Student: What is the target?

Tutor: A TIGR02301 family protein from Devosia, possibly just one domain of it. The site is a mostly helical surface, and the binder is a nanobody. All structures and binding outcomes here are computed, with nothing measured experimentally.

Student: The target sequence is: MDAMARLFKAMIVMLTLGLSASPAMAIDPLYQREMERLAEIMGSLYFLQPLCKAGNTDWRAQMSDLISLDEPDEDRRQRLAGAFNGGYTAYARFHRACTPAAHEALTRLLAEAERTARDIHTRFAE

The starting nanobody, numbered sequentially rather than by an antibody scheme, is: QVQLQESGGGLVQAGGSLRLSCAASGSLSGFYNMGWYRQAPGKQREFVAISRIGGTDYAGSVKGRFTISRDNAKNTVYLQMNSLEPEDTAVYYCNVQVGLSDYWGQGTQVTVSA

Predicted complex (target, then binder):
């Protein structure tokens, strides 16, 4: 938990340092695919974490903070929000209780979120 | 796009009960969660309760005294508030989360006198 929060805070700082004014044409940043995957994972965690009572991280608030600092154009914002919503519904459709499968998914997704956040951070911080 | 109307607030003596209601109308596509927040004068808005697909959750200060429930057919969430204390005095706001978007009602005043 604390390591993930520190990684997200560090990633937020590095995103603000690496951003430049882009033209109105929609050229995706190099990290857009990773950011969309991270958004999807955070949406899934937003569903699974309360279901399994597995911590108090507010993944929805974390995603909103990342979007605010990334300052995406409307197309990128919608893709990030859509990824978050897709991640949530992927688990909400089929999980009504914290089964062993839900616990396994939560653990796997936390690990993947950490790797994805580190990948994004590395590409911008150098 | 989503409109919320709270009702059920009022003045009650300590130890009393109130039931708040919040009806949602508009575009509720995708997943949505419904909940209650409150704000006392001079303080920040704080979480009270939420109804999610996977269950409910409560702020520690209200757990055991407040009960959230939901009628999905009416898009309405309720907050049953029992054993009210003066520190429960606040404006209570309905919240609906649709994806990353938050929608808020105008609030209903709850005043608990000693």
């Amino acid at each position: 938990m604390d390591a993930m929060a520190r990684l997200f805070k560090a990633m937020i700082v590095m995103l603000t340092l690496g951003l430049s004014a882009s033209p109105a044409m929609a050229i995706d940043p190099l990290y857009q695919r990773e950011m969309e995957r991270l958004a999807e994972i955070m949406g899934s965690l937003y569903f699974l974490q309360p279901l399994c009572k597995a911590g108090n991280t507010d993944w929805r608030a974390q995603m909103s903070d990342l979007i605010s600092l990334d300052e995406p154009d409307e197309d990128r914002r919608q893709r990030l929000a859509g990824a978050f919503n897709g991640g949530y519904t992927a688990y909400a459709r089929f999980h009504r209780a914290c089964t062993p499968a839900a616990h396994e998914a939560l653990t796997r997704l936390l690990a993947e979120a950490e790797r994805t956040a580190r990948d994004i951070h590395t590409r911008f911080a150098e | 796009q989503v409109q919320l109307q709270e009702s059920g607030g009022g003045l009650v003596q300590a130890g009393g009960s109130l039931r708040l209601s919040c009806a949602a109308s508009g575009s509720l596509s995708g997943f949505y969660n419904m909940g209650w927040y409150r704000q006392a004068p001079g303080k920040q808005r704080e979480f009270v309760a939420i109804s999610r697909i996977g269950g409910t959750d409560y702020a520690g200060s209200v757990k055991g005294r407040f009960t959230i429930s939901r009628d999905n057919a009416k898009n309405t969430v309720y907050l049953q508030m029992n054993s009210l204390e003066p520190e429960d005095t606040a404006v209570y706001y309905c919240n609906v989360q649709v994806g990353l978007s938050d929608y808020w009602g105008q609030g209903t005043q709850v005043t608990v006198s000693a």

Binder F31 in CDR1 rests on target F84, N85, Y88 and T89, while G99 in CDR3 hydrogen-bonds through its backbone to target R60. If we make F31->I and G99->L, do we lose predicted affinity?

Tutor: Yes, it falls sharply, with no reliable pose. Losing the ring or crowding the glycine position could each be responsible.

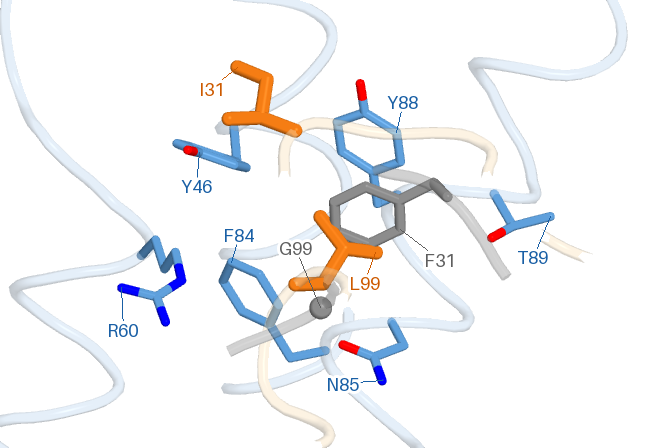
F31->I and G99->L near target R60, F84 and Y88, with old side chains gray, new ones orange and target residues blue. Dashes in these pictures mark polar contacts in a single prediction; a bond that most other predictions lack is treated as absent in the text.

Student: Binder D102 in CDR3 forms a salt bridge with target R60. Say we engineered D102->Q. Gain, loss, or no real change?

Tutor: A large predicted loss, with no convincing placement. Neutral glutamine cannot form that salt bridge, which probably anchors the loop.

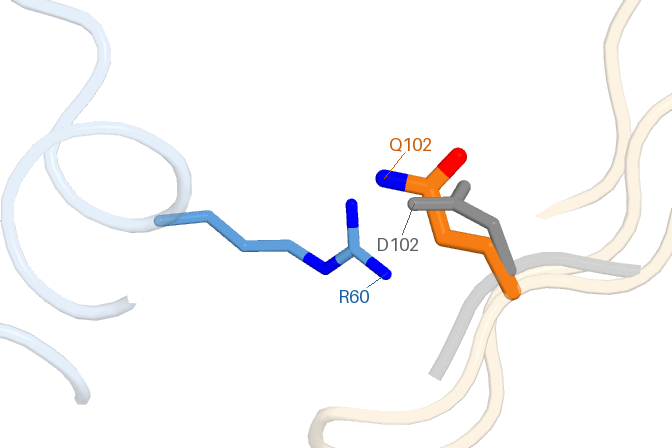
D102->Q laid onto the parent's pose beside target R60.

Student: In CDR2, R52 lies against target P50, and I53 against target F47. Is the R52->K, I53->S design a stronger binder?

Tutor: No, it is predicted to be weaker. K52 meets target Y46, and the S53 backbone hydrogen-bonds to target Y88, apparently a poor exchange for the original packing.

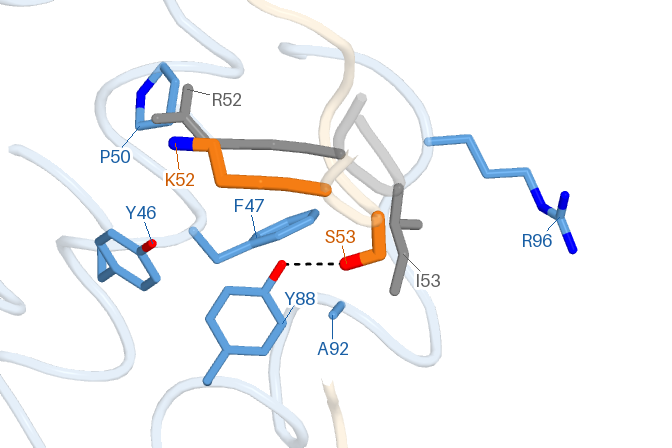
R52->K and I53->S with target Y46, F47, P50 and Y88.

Student: If we instead replace those residues with R52->K and I53->E, do we lose affinity?

Tutor: Yes, predicted affinity falls steeply. K52 only grazes the target, and E53 lies on target A92. A carboxylate likely suits this nonpolar patch poorly.

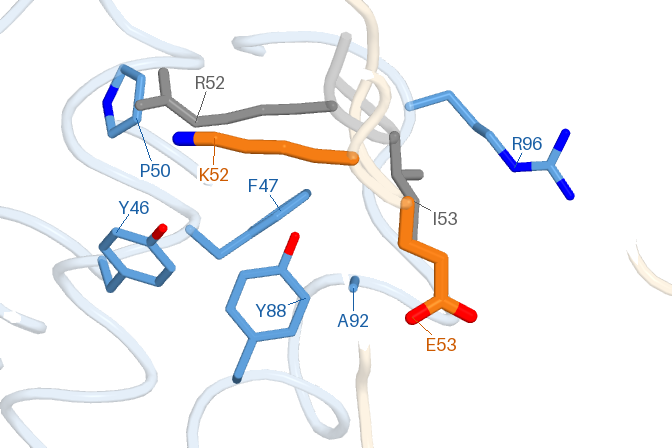
R52->K and I53->E with target F47, P50 and A92.

Student: G54 in CDR2 just brushes target F47 and L51. Say we engineered G54->Y. How does binding respond?

Tutor: A predicted gain, so this becomes the parent, the design we build on. Y54 packs against target F47 and R96 and hydrogen-bonds to R96, seemingly filling space that glycine leaves empty.

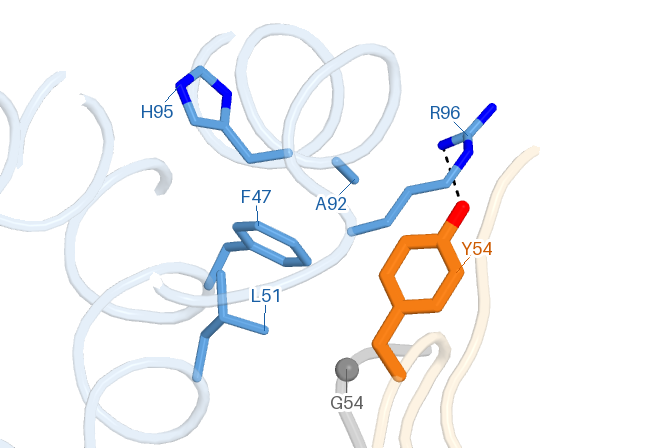
G54->Y with target F47, L51 and R96.

Student: In CDR3, Q97 hydrogen-bonds to target Y46 and leans on target R60, which also holds the G99 backbone. Is the Q97->E, G99->L design stronger?

Tutor: No, it is modelled as far weaker, without a dependable pose. Both designs containing G99->L fare badly, casting suspicion on leucine, though neither isolates it.

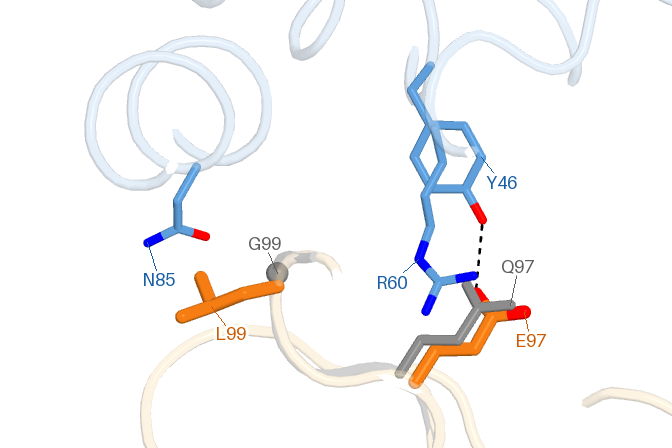
Q97->E and G99->L near target Y46 and R60.

Student: G55 in CDR2 has no steady contact, and Q97 still meets target Y46 and R60. If we make G55->T and Q97->K, do we lose affinity?

Tutor: No, we are predicted to gain it, and both carry forward. T55 reaches target L51, and binder Y54 gains a hydrogen bond to the target's A92 backbone. K97 sits against the like-charged R60, so the improved CDR2 contacts are the easier explanation, though the substitutions aren't separated.

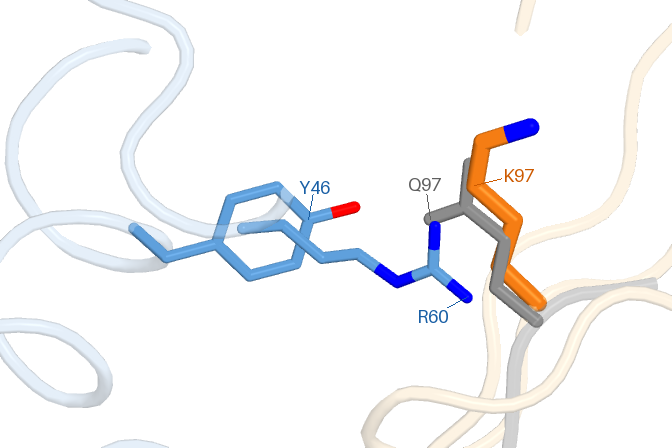
Q97->K with target Y46 and R60.

Student: Binder Y54 now touches target F47, A92, H95 and R96, with that backbone hydrogen bond. Say we engineered Y54->L. Gain or loss?

Tutor: A heavy predicted loss, leaving the pose uncertain. Leucine lacks both ring and hydroxyl, so it probably cannot span this patch.

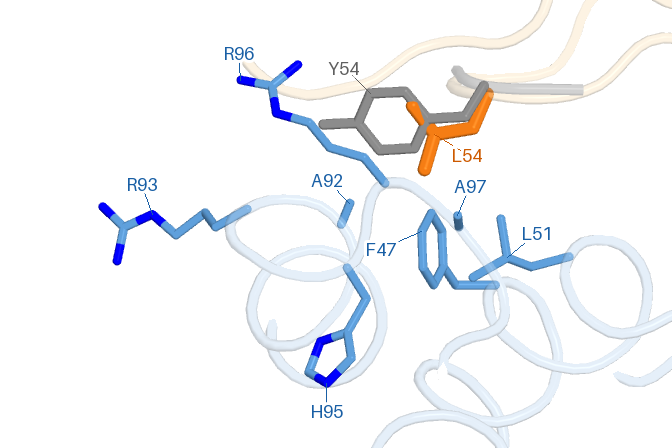
Y54->L laid onto the parent's pose near target F47, A92, H95 and R96.

Student: In this parent, I53 rests on target Y88. Is the I53->L design stronger?

Tutor: No, it is expected to bind about as well. L53 touches target A92 instead, suggesting that either aliphatic shape fits. The parent keeps I53.

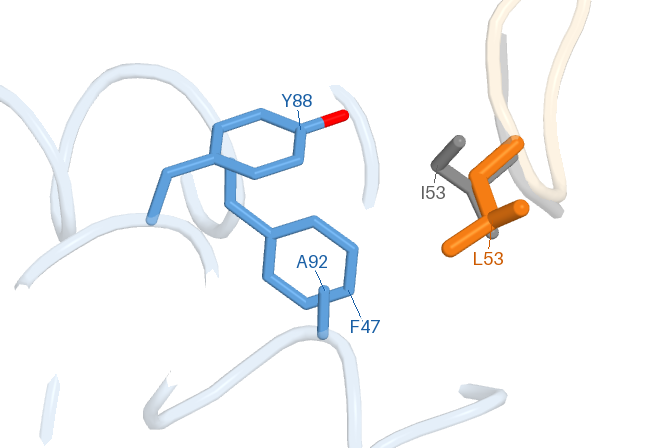
I53->L with target F47, Y88 and A92.

Student: N33 in CDR1 hydrogen-bonds to target Y88. If we make N33->F, do we lose affinity?

Tutor: Yes, a great deal in the prediction. F33 contacts target Y46 and Y88, but it gives up the hydrogen bond and may be too bulky.

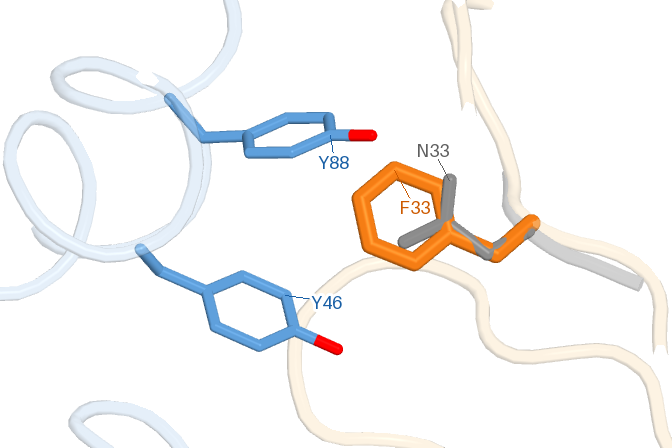
N33->F with target Y46 and Y88.

Student: Binder R52 sits on target P50, and Y54 spans target F47, A92, H95 and R96. Say we engineered R52->K and Y54->G. What happens?

Tutor: A large predicted loss, with no trustworthy pose. Removing the tyrosine's contacts plausibly hurts, and lysine may add to the damage.

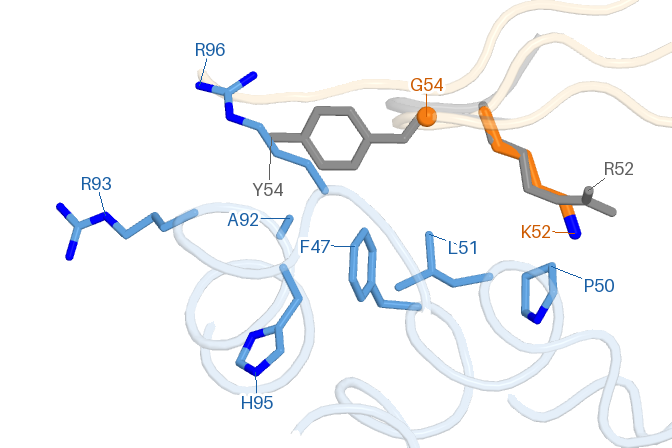
R52->K and Y54->G laid onto the parent's pose near target F47, P50 and R96.

Student: Binder I53 touches target Y88. L100 in CDR3 nestles among target M63, A81 and F84, its backbone bonded to R60. Is the I53->F, L100->I design stronger?

Tutor: No, it is predicted to be much weaker. The pose shifts and F53 only skims target A92, while I100 keeps leucine's partners. Either changed shape could upset the fit.

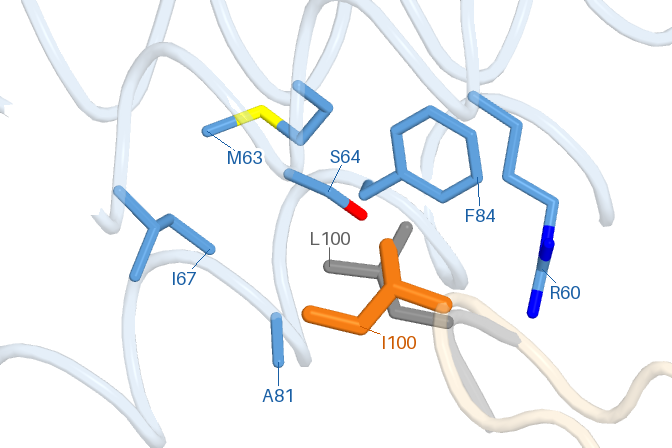
L100->I with target R60, M63, A81 and F84.

Student: Binder R52 contacts target P50, and the G99 backbone binds target R60. If we make R52->E and G99->W, do we lose affinity?

Tutor: Yes, computed affinity drops sharply, and the nanobody docks differently. E52 pairs with target R118 but nears target E114, while W99 lies among target residues including Y31, M35 and L66. The new contacts probably reflect displacement from a better site.

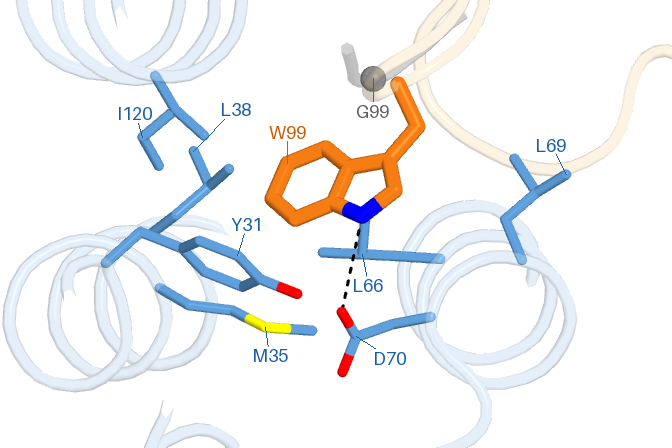
G99->W with the old binder laid onto the new pose, near target Y31, M35 and L66.

Student: Binder Y54 covers the patch around target A92, and L100 the one around target M63. Say we enlarged both, with Y54->W and L100->W. Gain or loss?

Tutor: A large predicted loss, and no credible placement. Tryptophan may overfill either spot.

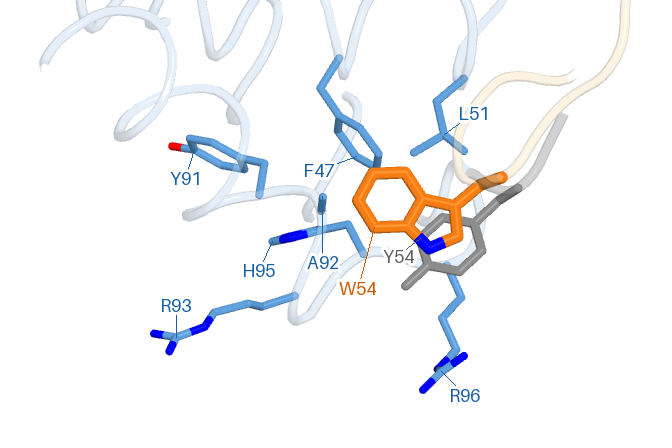
Y54->W laid onto the parent's pose near target F47, A92 and R96.

Student: Y32 in CDR1 makes no lasting contact, and the S101 backbone in CDR3 hydrogen-bonds to target R60. Is the Y32->V, S101->E design stronger?

Tutor: Yes, it is predicted to be stronger and becomes the parent. E101 keeps the backbone bond and adds a salt bridge to target R77. V32 stays off the target, but neighboring F31 moves from target T89, A92 and R93 onto Y46, F84 and N85. Charge pairing and that repacking could both contribute.

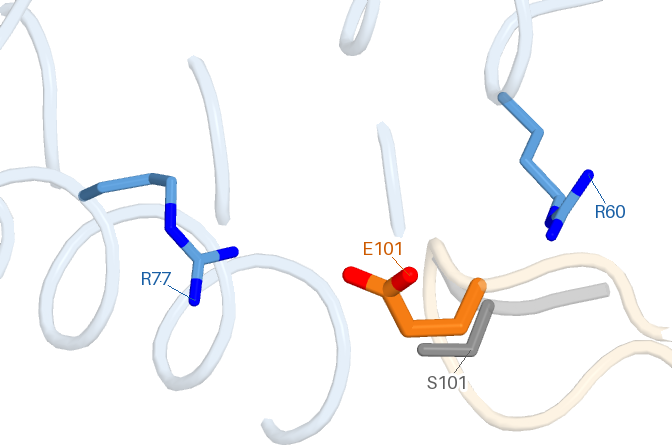
S101->E with target R60 and R77.

Student: Binder Y54 hydrogen-bonds to the target's A92 backbone, and D102 pairs with target R60. If we make Y54->F and D102->E, do we lose affinity?

Tutor: Yes, predicted affinity plunges, and no pose is secure. Phenylalanine lacks the hydroxyl and glutamate lengthens the acid, so precise geometry may matter at either position.

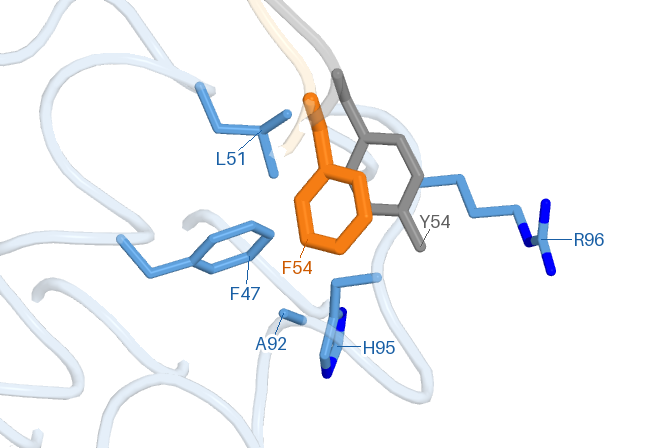
Y54->F laid onto the parent's pose near target F47, A92 and R96.

Student: Binder R52 rests on target P50, and K97 on target R60. Say we engineered R52->K and K97->Q. Any change?

Tutor: A predicted loss. Q97 still touches R60 without the repulsion, but K52 makes only glancing contact. Binder Y54 loses its packing on target A92 and H95, and T55 loses target L51. Arginine may help seat CDR2, since every design with R52->K is weaker, though always with another substitution.

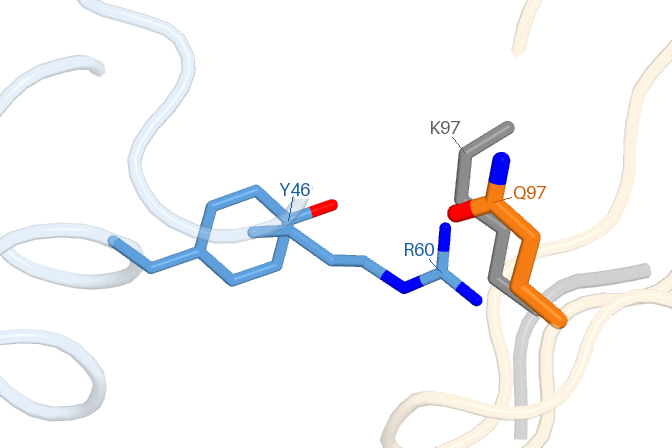
K97->Q with target Y46 and R60.

Student: Binder R52 lies on target P50, and T55 on target L51. Is the R52->Y, T55->I design stronger?

Tutor: No, it is modelled as far weaker. Both new residues touch P50, and I55 retains L51, so the contacts don't explain the drop.

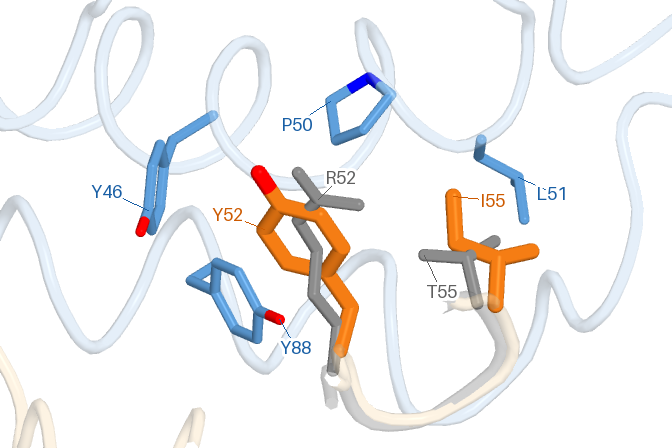
R52->Y and T55->I with target P50 and L51.

Student: Which design is best overall?

Tutor: The one carrying Y32->V, G54->Y, G55->T, Q97->K and S101->E. It has a confidently modelled interface and is predicted to bind far better than the start.

Its sequence is: QVQLQESGGGLVQAGGSLRLSCAASGSLSGFVNMGWYRQAPGKQREFVAISRIYTTDYAGSVKGRFTISRDNAKNTVYLQMNSLEPEDTAVYYCNVKVGLEDYWGQGTQVTVSA

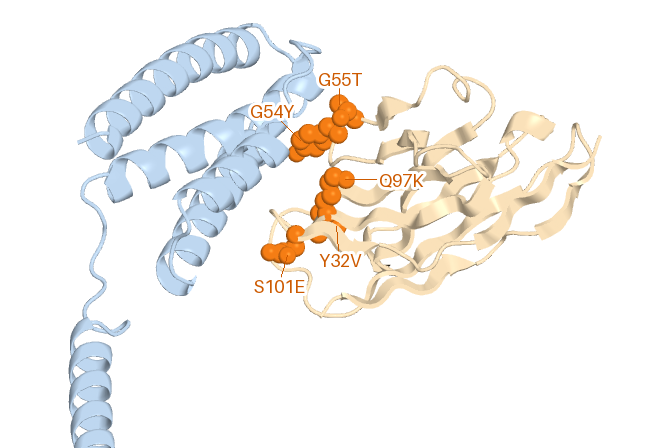
The final complex, with the target pale blue, the binder pale orange and side chains that differ from the start as orange spheres.

Student: So what does this target want from a binder?

Tutor: The predictions favor a CDR3 gripping target R60 through the backbone of residues 99 to 101 and an aspartate at 102. They favor glycine at 99, leucine at 100 against target M63, A81 and F84, and glutamate at 101 toward target R77. Lysine at 97 is accommodated despite its charge.

In CDR2, they favor tyrosine at 54, packing from target F47 to R96 and bonding to the A92 backbone. Around it go arginine at 52 on target P50, isoleucine or leucine at 53, and threonine at 55 on target L51. In CDR1, they favor phenylalanine at 31 against the target's aromatic residues and a small polar asparagine at 33.

They argue against neutralizing D102, replacing Y54 or enlarging N33. With less certainty, because those substitutions come in pairs, they also disfavor replacing R52, polar residues at 53, and added bulk at 53, 99 or 100.